# Side-chain substitutions in a nanobody directed at a tail assembly chaperone

The target, a tail assembly chaperone: MGRLSQQFATKVSLAMLADKYGKLWKDAYVEIAPLTMKQLPELRNFQGEASADGELTDDQTAQLLPMVKKGFVGGKIVFNGELVAAEADDLDDLPVSAASQVIVAAVGATDPK

The starting binder, a nanobody (VHH): EVQLVESGGGLVEAGGSLRLSCVASGLPFALYSMAWFRQVPGQEREFVSHINQLDGSTYYADSVKGRFTISRDNAKNAMYLQMNELKPDDTAVYYCAAILGGSGYFDDPDGVDFWGQGTQVTVSS

Folding the sequences together gives this model.
Amino acid sequence: MGRLSQQFATKVSLAMLADKYGKLWKDAYVEIAPLTMKQLPELRNFQGEASADGELTDDQTAQLLPMVKKGFVGGKIVFNGELVAAEADDLDDLPVSAASQVIVAAVGATDPK
Amino acid sequence: EVQLVESGGGLVEAGGSLRLSCVASGLPFALYSMAWFRQVPGQEREFVSHINQLDGSTYYADSVKGRFTISRDNAKNAMYLQMNELKPDDTAVYYCAAILGGSGYFDDPDGVDFWGQGTQVTVSS
Repeated sequence: MGRLSQQFATKVSLAMLADKYGKLWKDAYVEIAPLTMKQLPELRNFQGEASADGELTDDQTAQLLPMVKKGFVGGKIVFNGELVAAEADDLDDLPVSAASQVIVAAVGATDPK
Repeated sequence: EVQLVESGGGLVEAGGSLRLSCVASGLPFALYSMAWFRQVPGQEREFVSHINQLDGSTYYADSVKGRFTISRDNAKNAMYLQMNELKPDDTAVYYCAAILGGSGYFDDPDGVDFWGQGTQVTVSS
């Protein structure tokens, strides 16, 4: 990650996890830098059908998450009943639906040229 | 293979209405903002409307604002354009367009990642 990308990071809420996993998740989030110019061609070449409900498939989520992780800046997650500082590898442990929403939001924060 | 397939075009009298549909396949629809452009022979493609992939916010060219409504249904991999109060000046081929990510060059044809093949709309006086 470049030295300047942290200041452009977007905050992505993880509050969607609160109903199933507890109230503290309402305050959880990750900060993801916009996709870099190096990453945009790979994302544009990424193809595959959406699931029947129009969300990313599990396979698409697994394939795209590493790209989004490279932009990880920080955040807060719930661990052992406490809100703690997030680490990039915590993204790998999110439920697939939350990981999918992080990817969608990170792509939406990227300004295409 | 990415495909954007438009439908719903046709011949309509001035003042009438049409509803265009675009169904996408071969791309992760949730990652794409969607747009409609139109083209009259001998002219460049003209921006009509855009709907954002993340928050669903919409934008319209001044010439169609108030008359056209864009919408999307991610569950169906589809985008729609409801066209009301049609005028002869609306006659054109209408193209579905997919744009990766958020806003930016949504009204610039050069910013479009994938195009449909177009559907003809003809408004008679």

The target site combines hydrophobic residues (Leu43, Phe46, Leu56, Val104, Val107) with charged Arg44 and Glu55 and a tail running from Thr110 to Lys113. The nanobody meets it mainly through its binding loops, CDR1 to CDR3. Numbering is sequential along each chain and follows no antibody scheme. All structures and effects here are computed predictions, and real binding may differ. Each candidate modifies the current lead, initially the starting binder, and is compared with it.

## 1. Leu100 and Gly101

Changing leucine 100 to methionine and glycine 101 to tyrosine sharply decreases predicted affinity. In the lead's CDR3, Leu100 rests against target Leu43, Arg44 and Val107, while Gly101 skims Val107 and Gly108. Tyrosine may be too bulky here, but the candidate has no reliable modelled placement to confirm this.

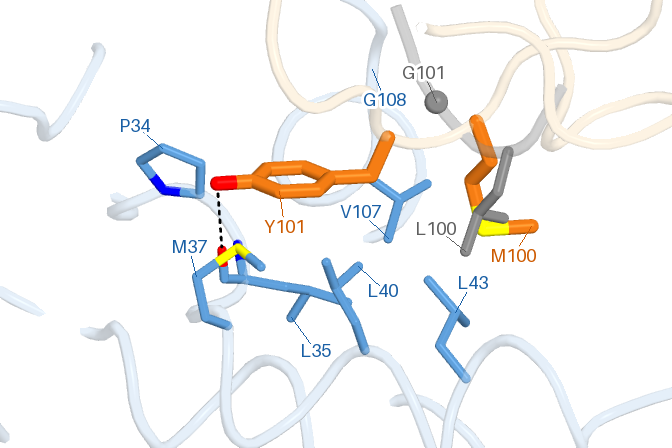
Glycine 101 to tyrosine and leucine 100 to methionine near target Leu43, Val107 and Gly108, with old side chains gray, new ones orange and target residues blue. These views use one predicted model apiece and draw its polar contacts as dashes; the text counts only contacts that most of the models share.

## 2. Tyr32 and Ser103

Computed binding goes down steeply with tyrosine 32 to threonine and serine 103 to asparagine. Binder Tyr32 only grazes target Leu43 and Arg44, as Ser103 does Asp111. Such light contacts do not explain the loss, and the new complex is uncertain.

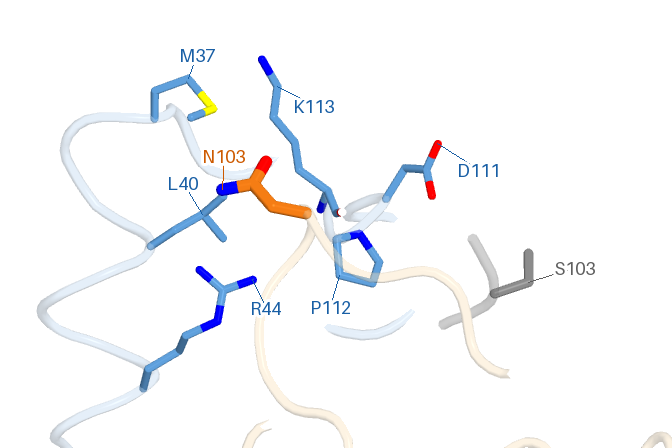
Serine 103 to asparagine, overlaid on the lead's pose near target Asp111, Pro112 and Lys113.

## 3. Pro28 and Phe114

Proline 28 to glycine, with phenylalanine 114 to tyrosine, is predicted to diminish binding greatly. The lead's Pro28 lies against target Phe46, and its Phe114 brushes Arg44. Glycine could remove nonpolar contact and loosen CDR1, though no dependable structure emerges.

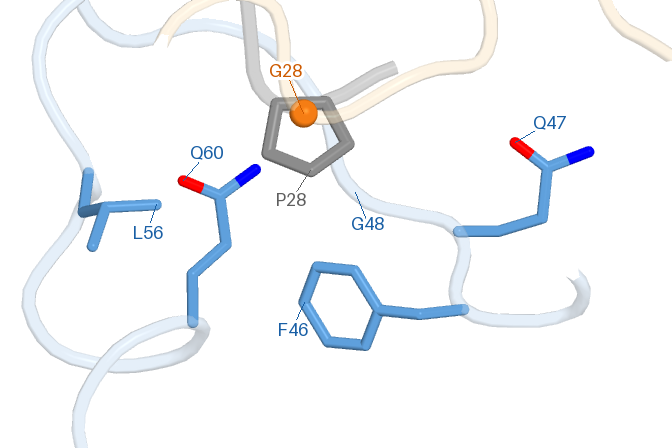
Proline 28 to glycine beside target Phe46, Gly48 and Gln60.

## 4. Tyr32 and Asp113

Predicted affinity decreases on changing tyrosine 32 to isoleucine and aspartate 113 to glutamine. Binder Asp113 forms a salt bridge with target Arg44, which Tyr32 lightly touches. The new arrangement is unclear, but neutral glutamine cannot preserve that charge pairing.

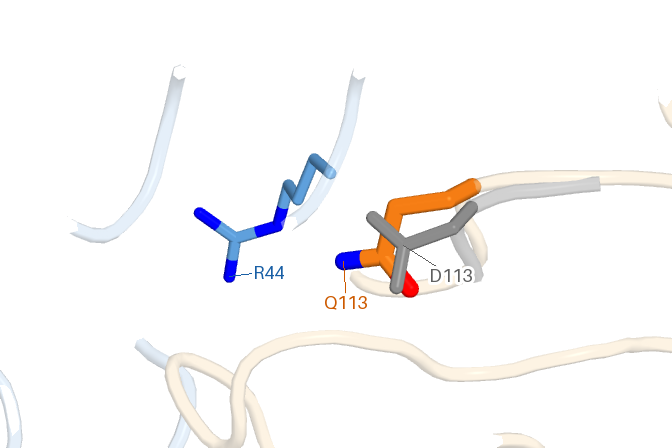
Aspartate 113 to glutamine, overlaid on the lead's pose beside target Arg44.

## 5. Tyr32 and Tyr105

With tyrosine 32 to aspartate and tyrosine 105 to glutamate, computed binding goes far down. In the lead, these rings respectively graze target Leu43 and lean on target Lys113. Both become acids, and without a trustworthy complex their effects cannot be separated.

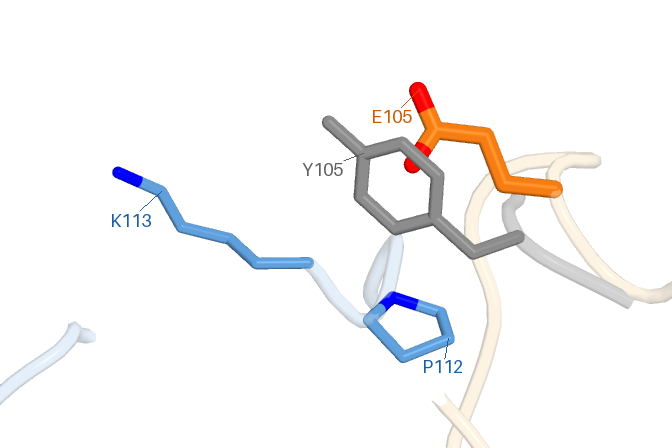
Tyrosine 105 to glutamate, overlaid on the lead's pose near target Pro112 and Lys113.

## 6. Ala30 and Gly102

Alanine 30 to arginine, with glycine 102 to serine, is predicted to boost binding. Both original residues scarcely reach the target. Now binder Arg30 lies against target Val104, while binder Ser102 contacts Gly108 and hydrogen-bonds to its backbone. Arginine's long hydrocarbon stem can cover a valine, and small, polar serine suits exposed backbone, so either may contribute. This candidate becomes the current lead.

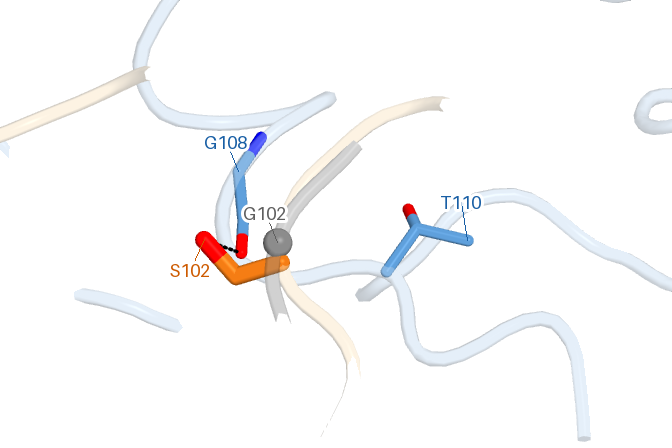
Glycine 102 to serine beside target Gly108 and Thr110.

## 7. Arg30 and Asp113

Predicted affinity decreases markedly with arginine 30 to phenylalanine and aspartate 113 to leucine. The replaced residues respectively cover target Val104 and pair with target Arg44. Leucine cannot form that salt bridge, a plausible cost, although the candidate's placement is unresolved.

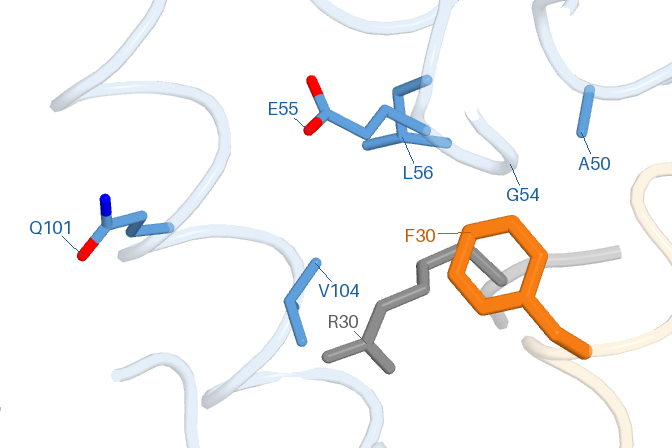
Arginine 30 to phenylalanine near target Glu55, Leu56 and Val104.

## 8. Leu31 and Leu54

Changing leucine 31 to phenylalanine and leucine 54 to isoleucine sends computed binding far down. The lead's Leu31 nestles among target Leu56, Val104 and Val107, and its Leu54 meets Val104 and Ala105. The replacements remain hydrophobic yet yield no convincing complex, suggesting that shape matters on this patch.

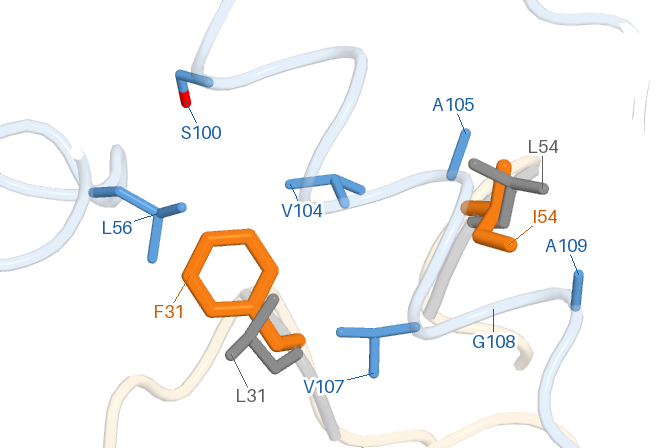
Leucine 31 to phenylalanine and leucine 54 to isoleucine, overlaid on the lead's pose near target Leu56, Val104 and Ala105.

## 9. Leu100 and Tyr105

Leucine 100 to proline, with tyrosine 105 to aspartate, is predicted to diminish binding severely. In the lead, Leu100 covers target Leu43 and Val107, and Tyr105 meets target Lys113. The new contacts are unknown, but proline has less reach and might distort CDR3.

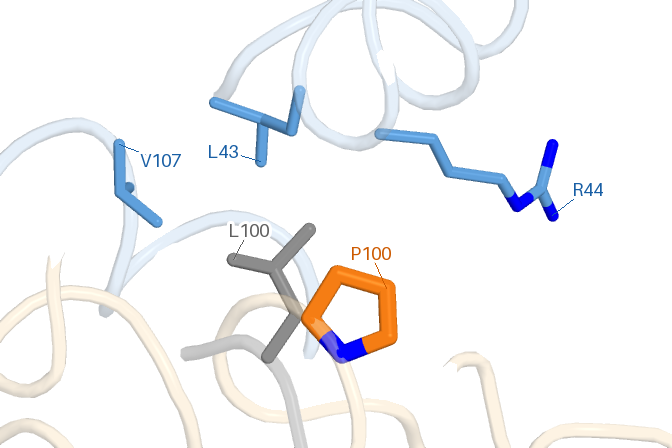
Leucine 100 to proline beside target Leu43, Arg44 and Val107.

## 10. Leu31 and Asp113

For leucine 31 to glycine and aspartate 113 to tyrosine, predicted affinity decreases greatly. The binder gives up both a side chain facing target Leu56, Val104 and Val107 and the charge facing target Arg44. Either loss could explain why it finds no reliable position.

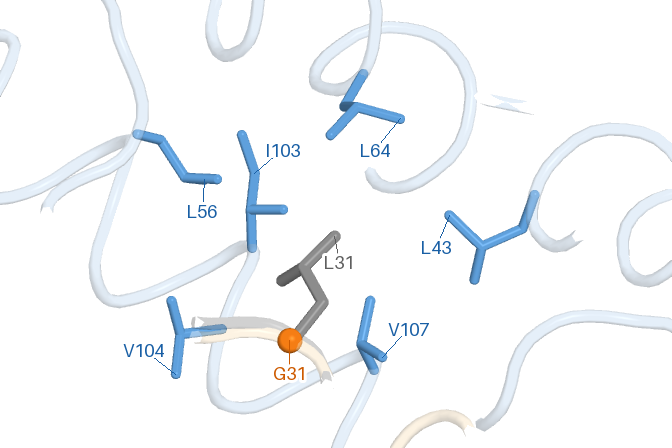
Leucine 31 to glycine, overlaid on the lead's pose near target Leu56, Val104 and Val107.

## 11. Arg30 and Gly101

Computed binding goes down sharply with arginine 30 to alanine and glycine 101 to isoleucine, leaving the complex uncertain. Alanine offers target Val104 less surface, but the starting binder accommodates it. Suspicion therefore also falls on isoleucine, which, like tyrosine earlier, may crowd target Val107 and Gly108.

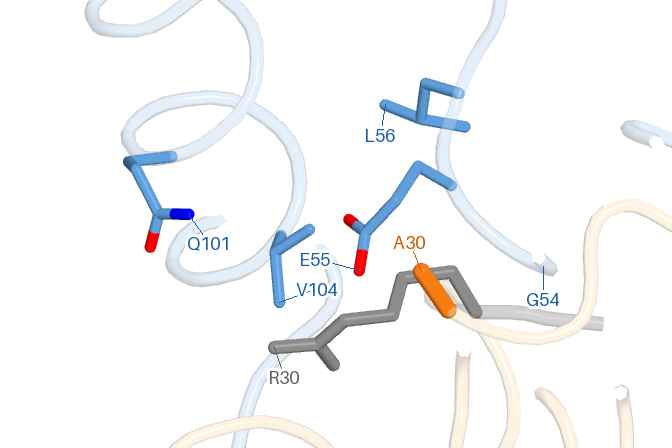
Arginine 30 to alanine near target Glu55 and Val104.

## 12. Arg30 and Ser103

Changing arginine 30 to tyrosine and serine 103 to asparagine strongly decreases predicted affinity. The current lead's Arg30 rests on target Val104, and its Ser103 hydrogen-bonds to target Asp111. A rigid ring or a longer amide could upset these contacts, though the modelled geometry is too doubtful to tell.

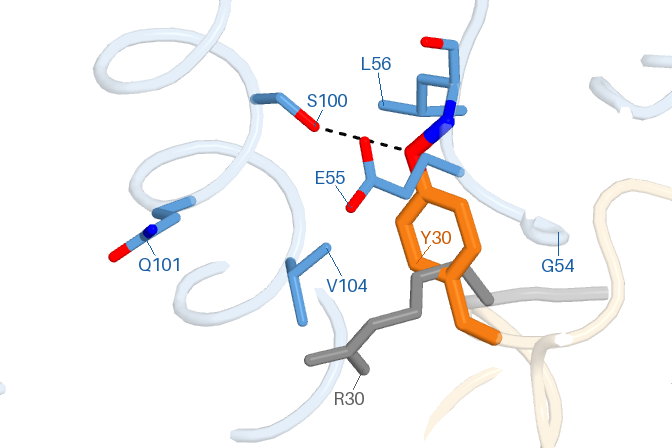
Arginine 30 to tyrosine near target Glu55, Gln101 and Val104.

## 13. Ser103 and Gly111

Serine 103 to histidine and glycine 111 to aspartate leave predicted affinity essentially unchanged. Binder position 103 trades its hydrogen bond with target Asp111 for contact with target Leu40, perhaps an even exchange. The binder's new aspartate makes no lasting contact, where glycine grazed target Lys113. Neither substitution is kept.

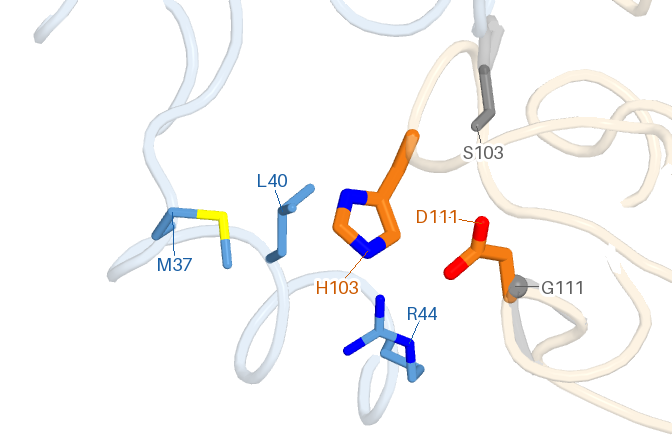
Serine 103 to histidine and glycine 111 to aspartate, with the lead overlaid on the new pose and target Met37, Leu40 and Arg44 drawn.

## 14. Gly26 and Gly104

Computed binding holds about level with glycine 26 to tyrosine and glycine 104 to arginine. Both glycines touch the target only faintly. Binder Tyr26 now makes a backbone hydrogen bond with target Gly48 and leans on Glu49, while binder Arg104 forms a salt bridge with target Asp111. Binder Val2 gains contact with target Gln47, but Pro28 leaves target Phe46, possibly offsetting these additions. The lead stays.

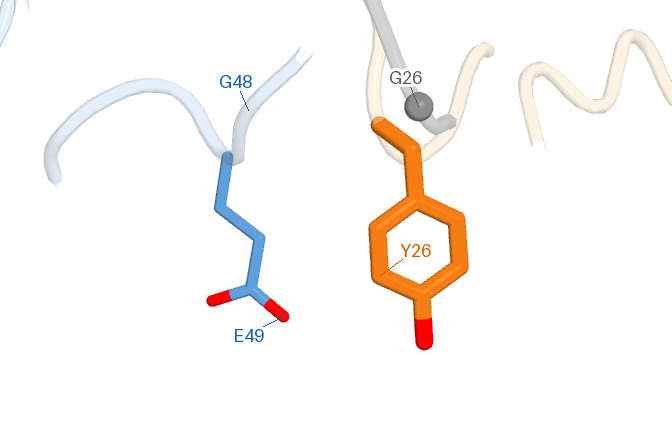
Glycine 26 to tyrosine beside target Gly48 and Glu49.

## 15. Gly26 and Arg30

Glycine 26 to phenylalanine, with arginine 30 to tryptophan, is predicted to diminish binding substantially. The lead's Gly26 skims target Gln47 and Gly48, and its Arg30 covers Val104; the candidate cannot be placed reliably. Since the previous candidate tolerates a ring at 26, tryptophan seems the likelier cause.

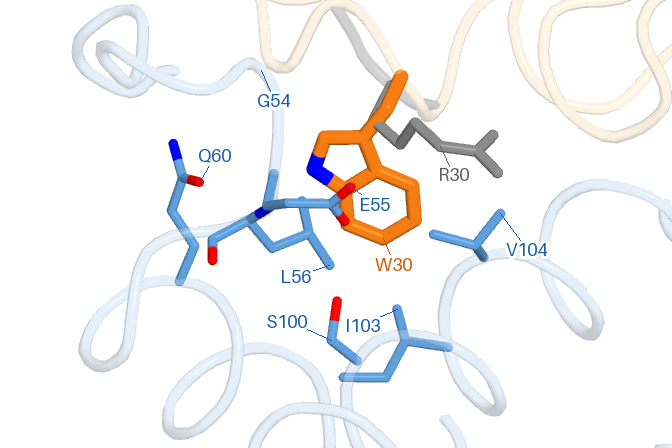
Arginine 30 to tryptophan, overlaid on the lead's pose near target Glu55, Leu56 and Val104.

## 16. Pro28 and Asp108

Predicted affinity increases with proline 28 to leucine and aspartate 108 to tyrosine. Binder Leu28 keeps proline's contact with target Phe46 and extends to Gly48 and Gln60. Binder Leu31 and Asp113 also gain packing against target Leu43 and Arg44, respectively. Binder Tyr108 loses aspartate's salt bridge to target Lys113 and finds no stable partner, so fuller CDR1 packing is the more plausible benefit. Both substitutions pass into the current lead.

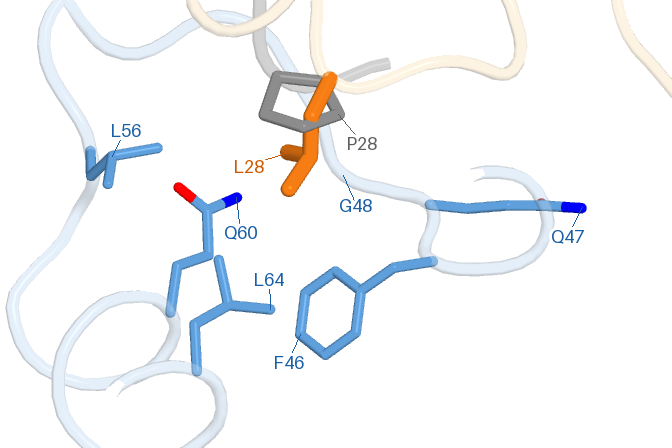
Proline 28 to leucine near target Phe46, Gly48 and Gln60.

## 17. Arg30 and Asp113

With arginine 30 to lysine and aspartate 113 to asparagine, computed binding goes far down. Lysine preserves the contact with target Val104 and the salt bridge to Glu55 that arginine makes in this lead. Asparagine still touches target Arg44 but loses the salt bridge, suggesting that the negative charge matters. However, binder Leu31, Asn74 and Ser102 also lose interactions with target Leu43, Gly54 and Gly108, respectively, so the cause may be broader.

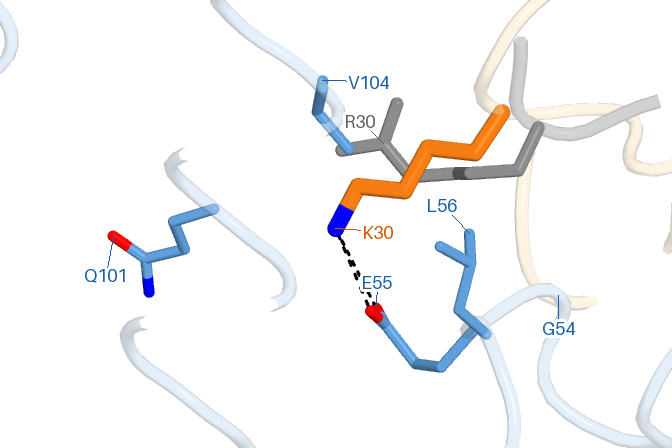
Arginine 30 to lysine near target Glu55 and Val104.

## 18. Gly26 and Leu100

Changing glycine 26 to threonine and leucine 100 to threonine greatly decreases predicted affinity. The lead's Gly26 hardly meets target Gln47, whereas its Leu100 sits against Leu43, Arg44 and Val107. Shorter, polar threonine probably covers that patch poorly, although no dependable complex shows this.

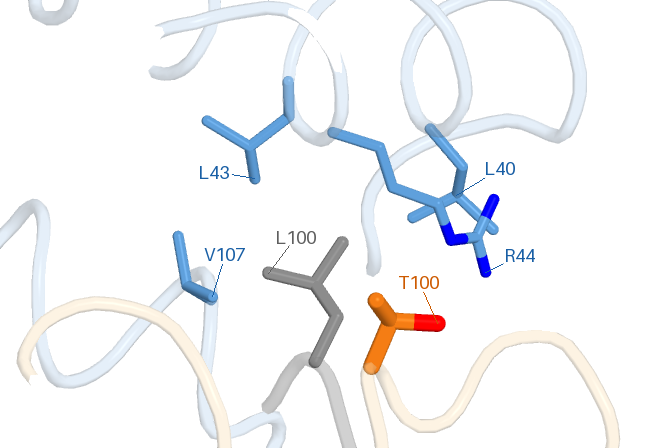
Leucine 100 to threonine, overlaid on the lead's pose near target Leu43, Arg44 and Val107.

## 19. Tyr105 and Gly111

Computed binding goes up with tyrosine 105 to glutamate and glycine 111 to alanine, and both are kept. Neither old residue holds a steady contact in the current lead; both replacements merely brush target Pro112, and alanine also Lys113. The benefit may be indirect: binder Ile99 now meets target Pro112, and binder Ser102 and Ser103 gain backbone-to-backbone hydrogen bonds with target Thr110 and Gly108, respectively, although Ser102's side-chain bond to Gly108 disappears. The same glutamate appears in candidate 5, so its effect presumably depends on the accompanying substitutions.

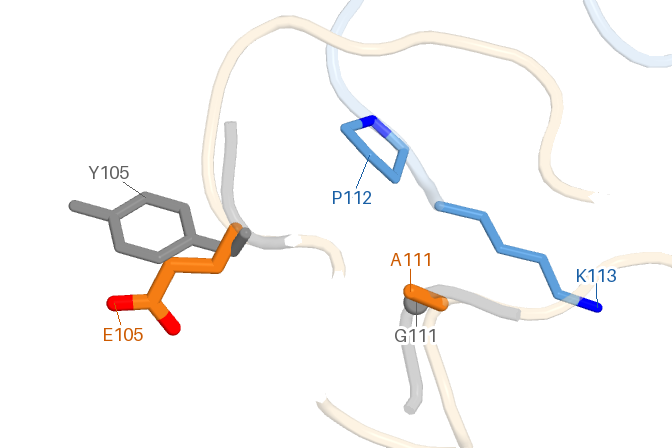
Tyrosine 105 to glutamate and glycine 111 to alanine near target Pro112 and Lys113.

## The final design and the target's preferences

Candidate 19 is the best overall, with predicted affinity far above the starting binder's: EVQLVESGGGLVEAGGSLRLSCVASGLLFRLYSMAWFRQVPGQEREFVSHINQLDGSTYYADSVKGRFTISRDNAKNAMYLQMNELKPDDTAVYYCAAILGSSGEFDYPDAVDFWGQGTQVTVSS

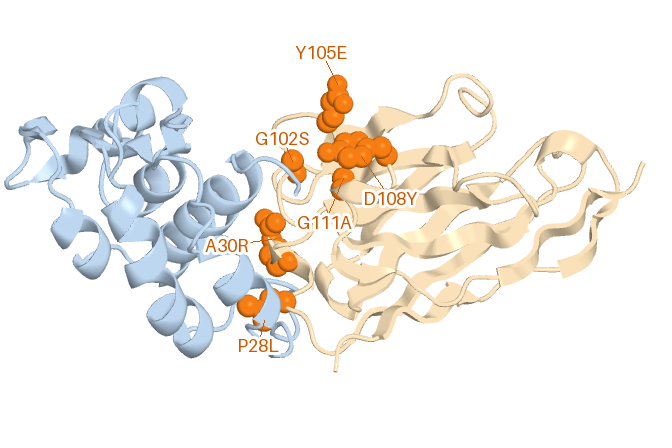
The final complex, with the target pale blue, the binder pale orange and side chains that differ from the start as orange spheres.

This binder carries Leu28, Arg30, Ser102, Glu105, Tyr108 and Ala111. Because they arrive in pairs, their individual contributions remain inferences.

The predictions favor leucines on the target's hydrophobic surface: binder Leu28 against Phe46, Leu31 among Leu43, Leu56, Val104 and Val107, Leu54 against Val104 and Ala105, and Leu100 against Leu43 and Val107. Around these they favor complementary charges, with binder Arg30 facing target Glu55 and binder Asp113 facing target Arg44. Small, polar serines at binder positions 102 and 103 let CDR3 hydrogen-bond along target Gly108, Thr110 and Asp111.

In the combinations tried, the predictions disfavor aromatic rings at binder position 30, bulk at 101, asparagine at 103, loss of the acid at 113, and replacement of Tyr32 or the leucines at 31, 54 and 100. They favor a binder that keeps its hydrophobic fit and charge pairs while laying CDR3 closely along the target's tail.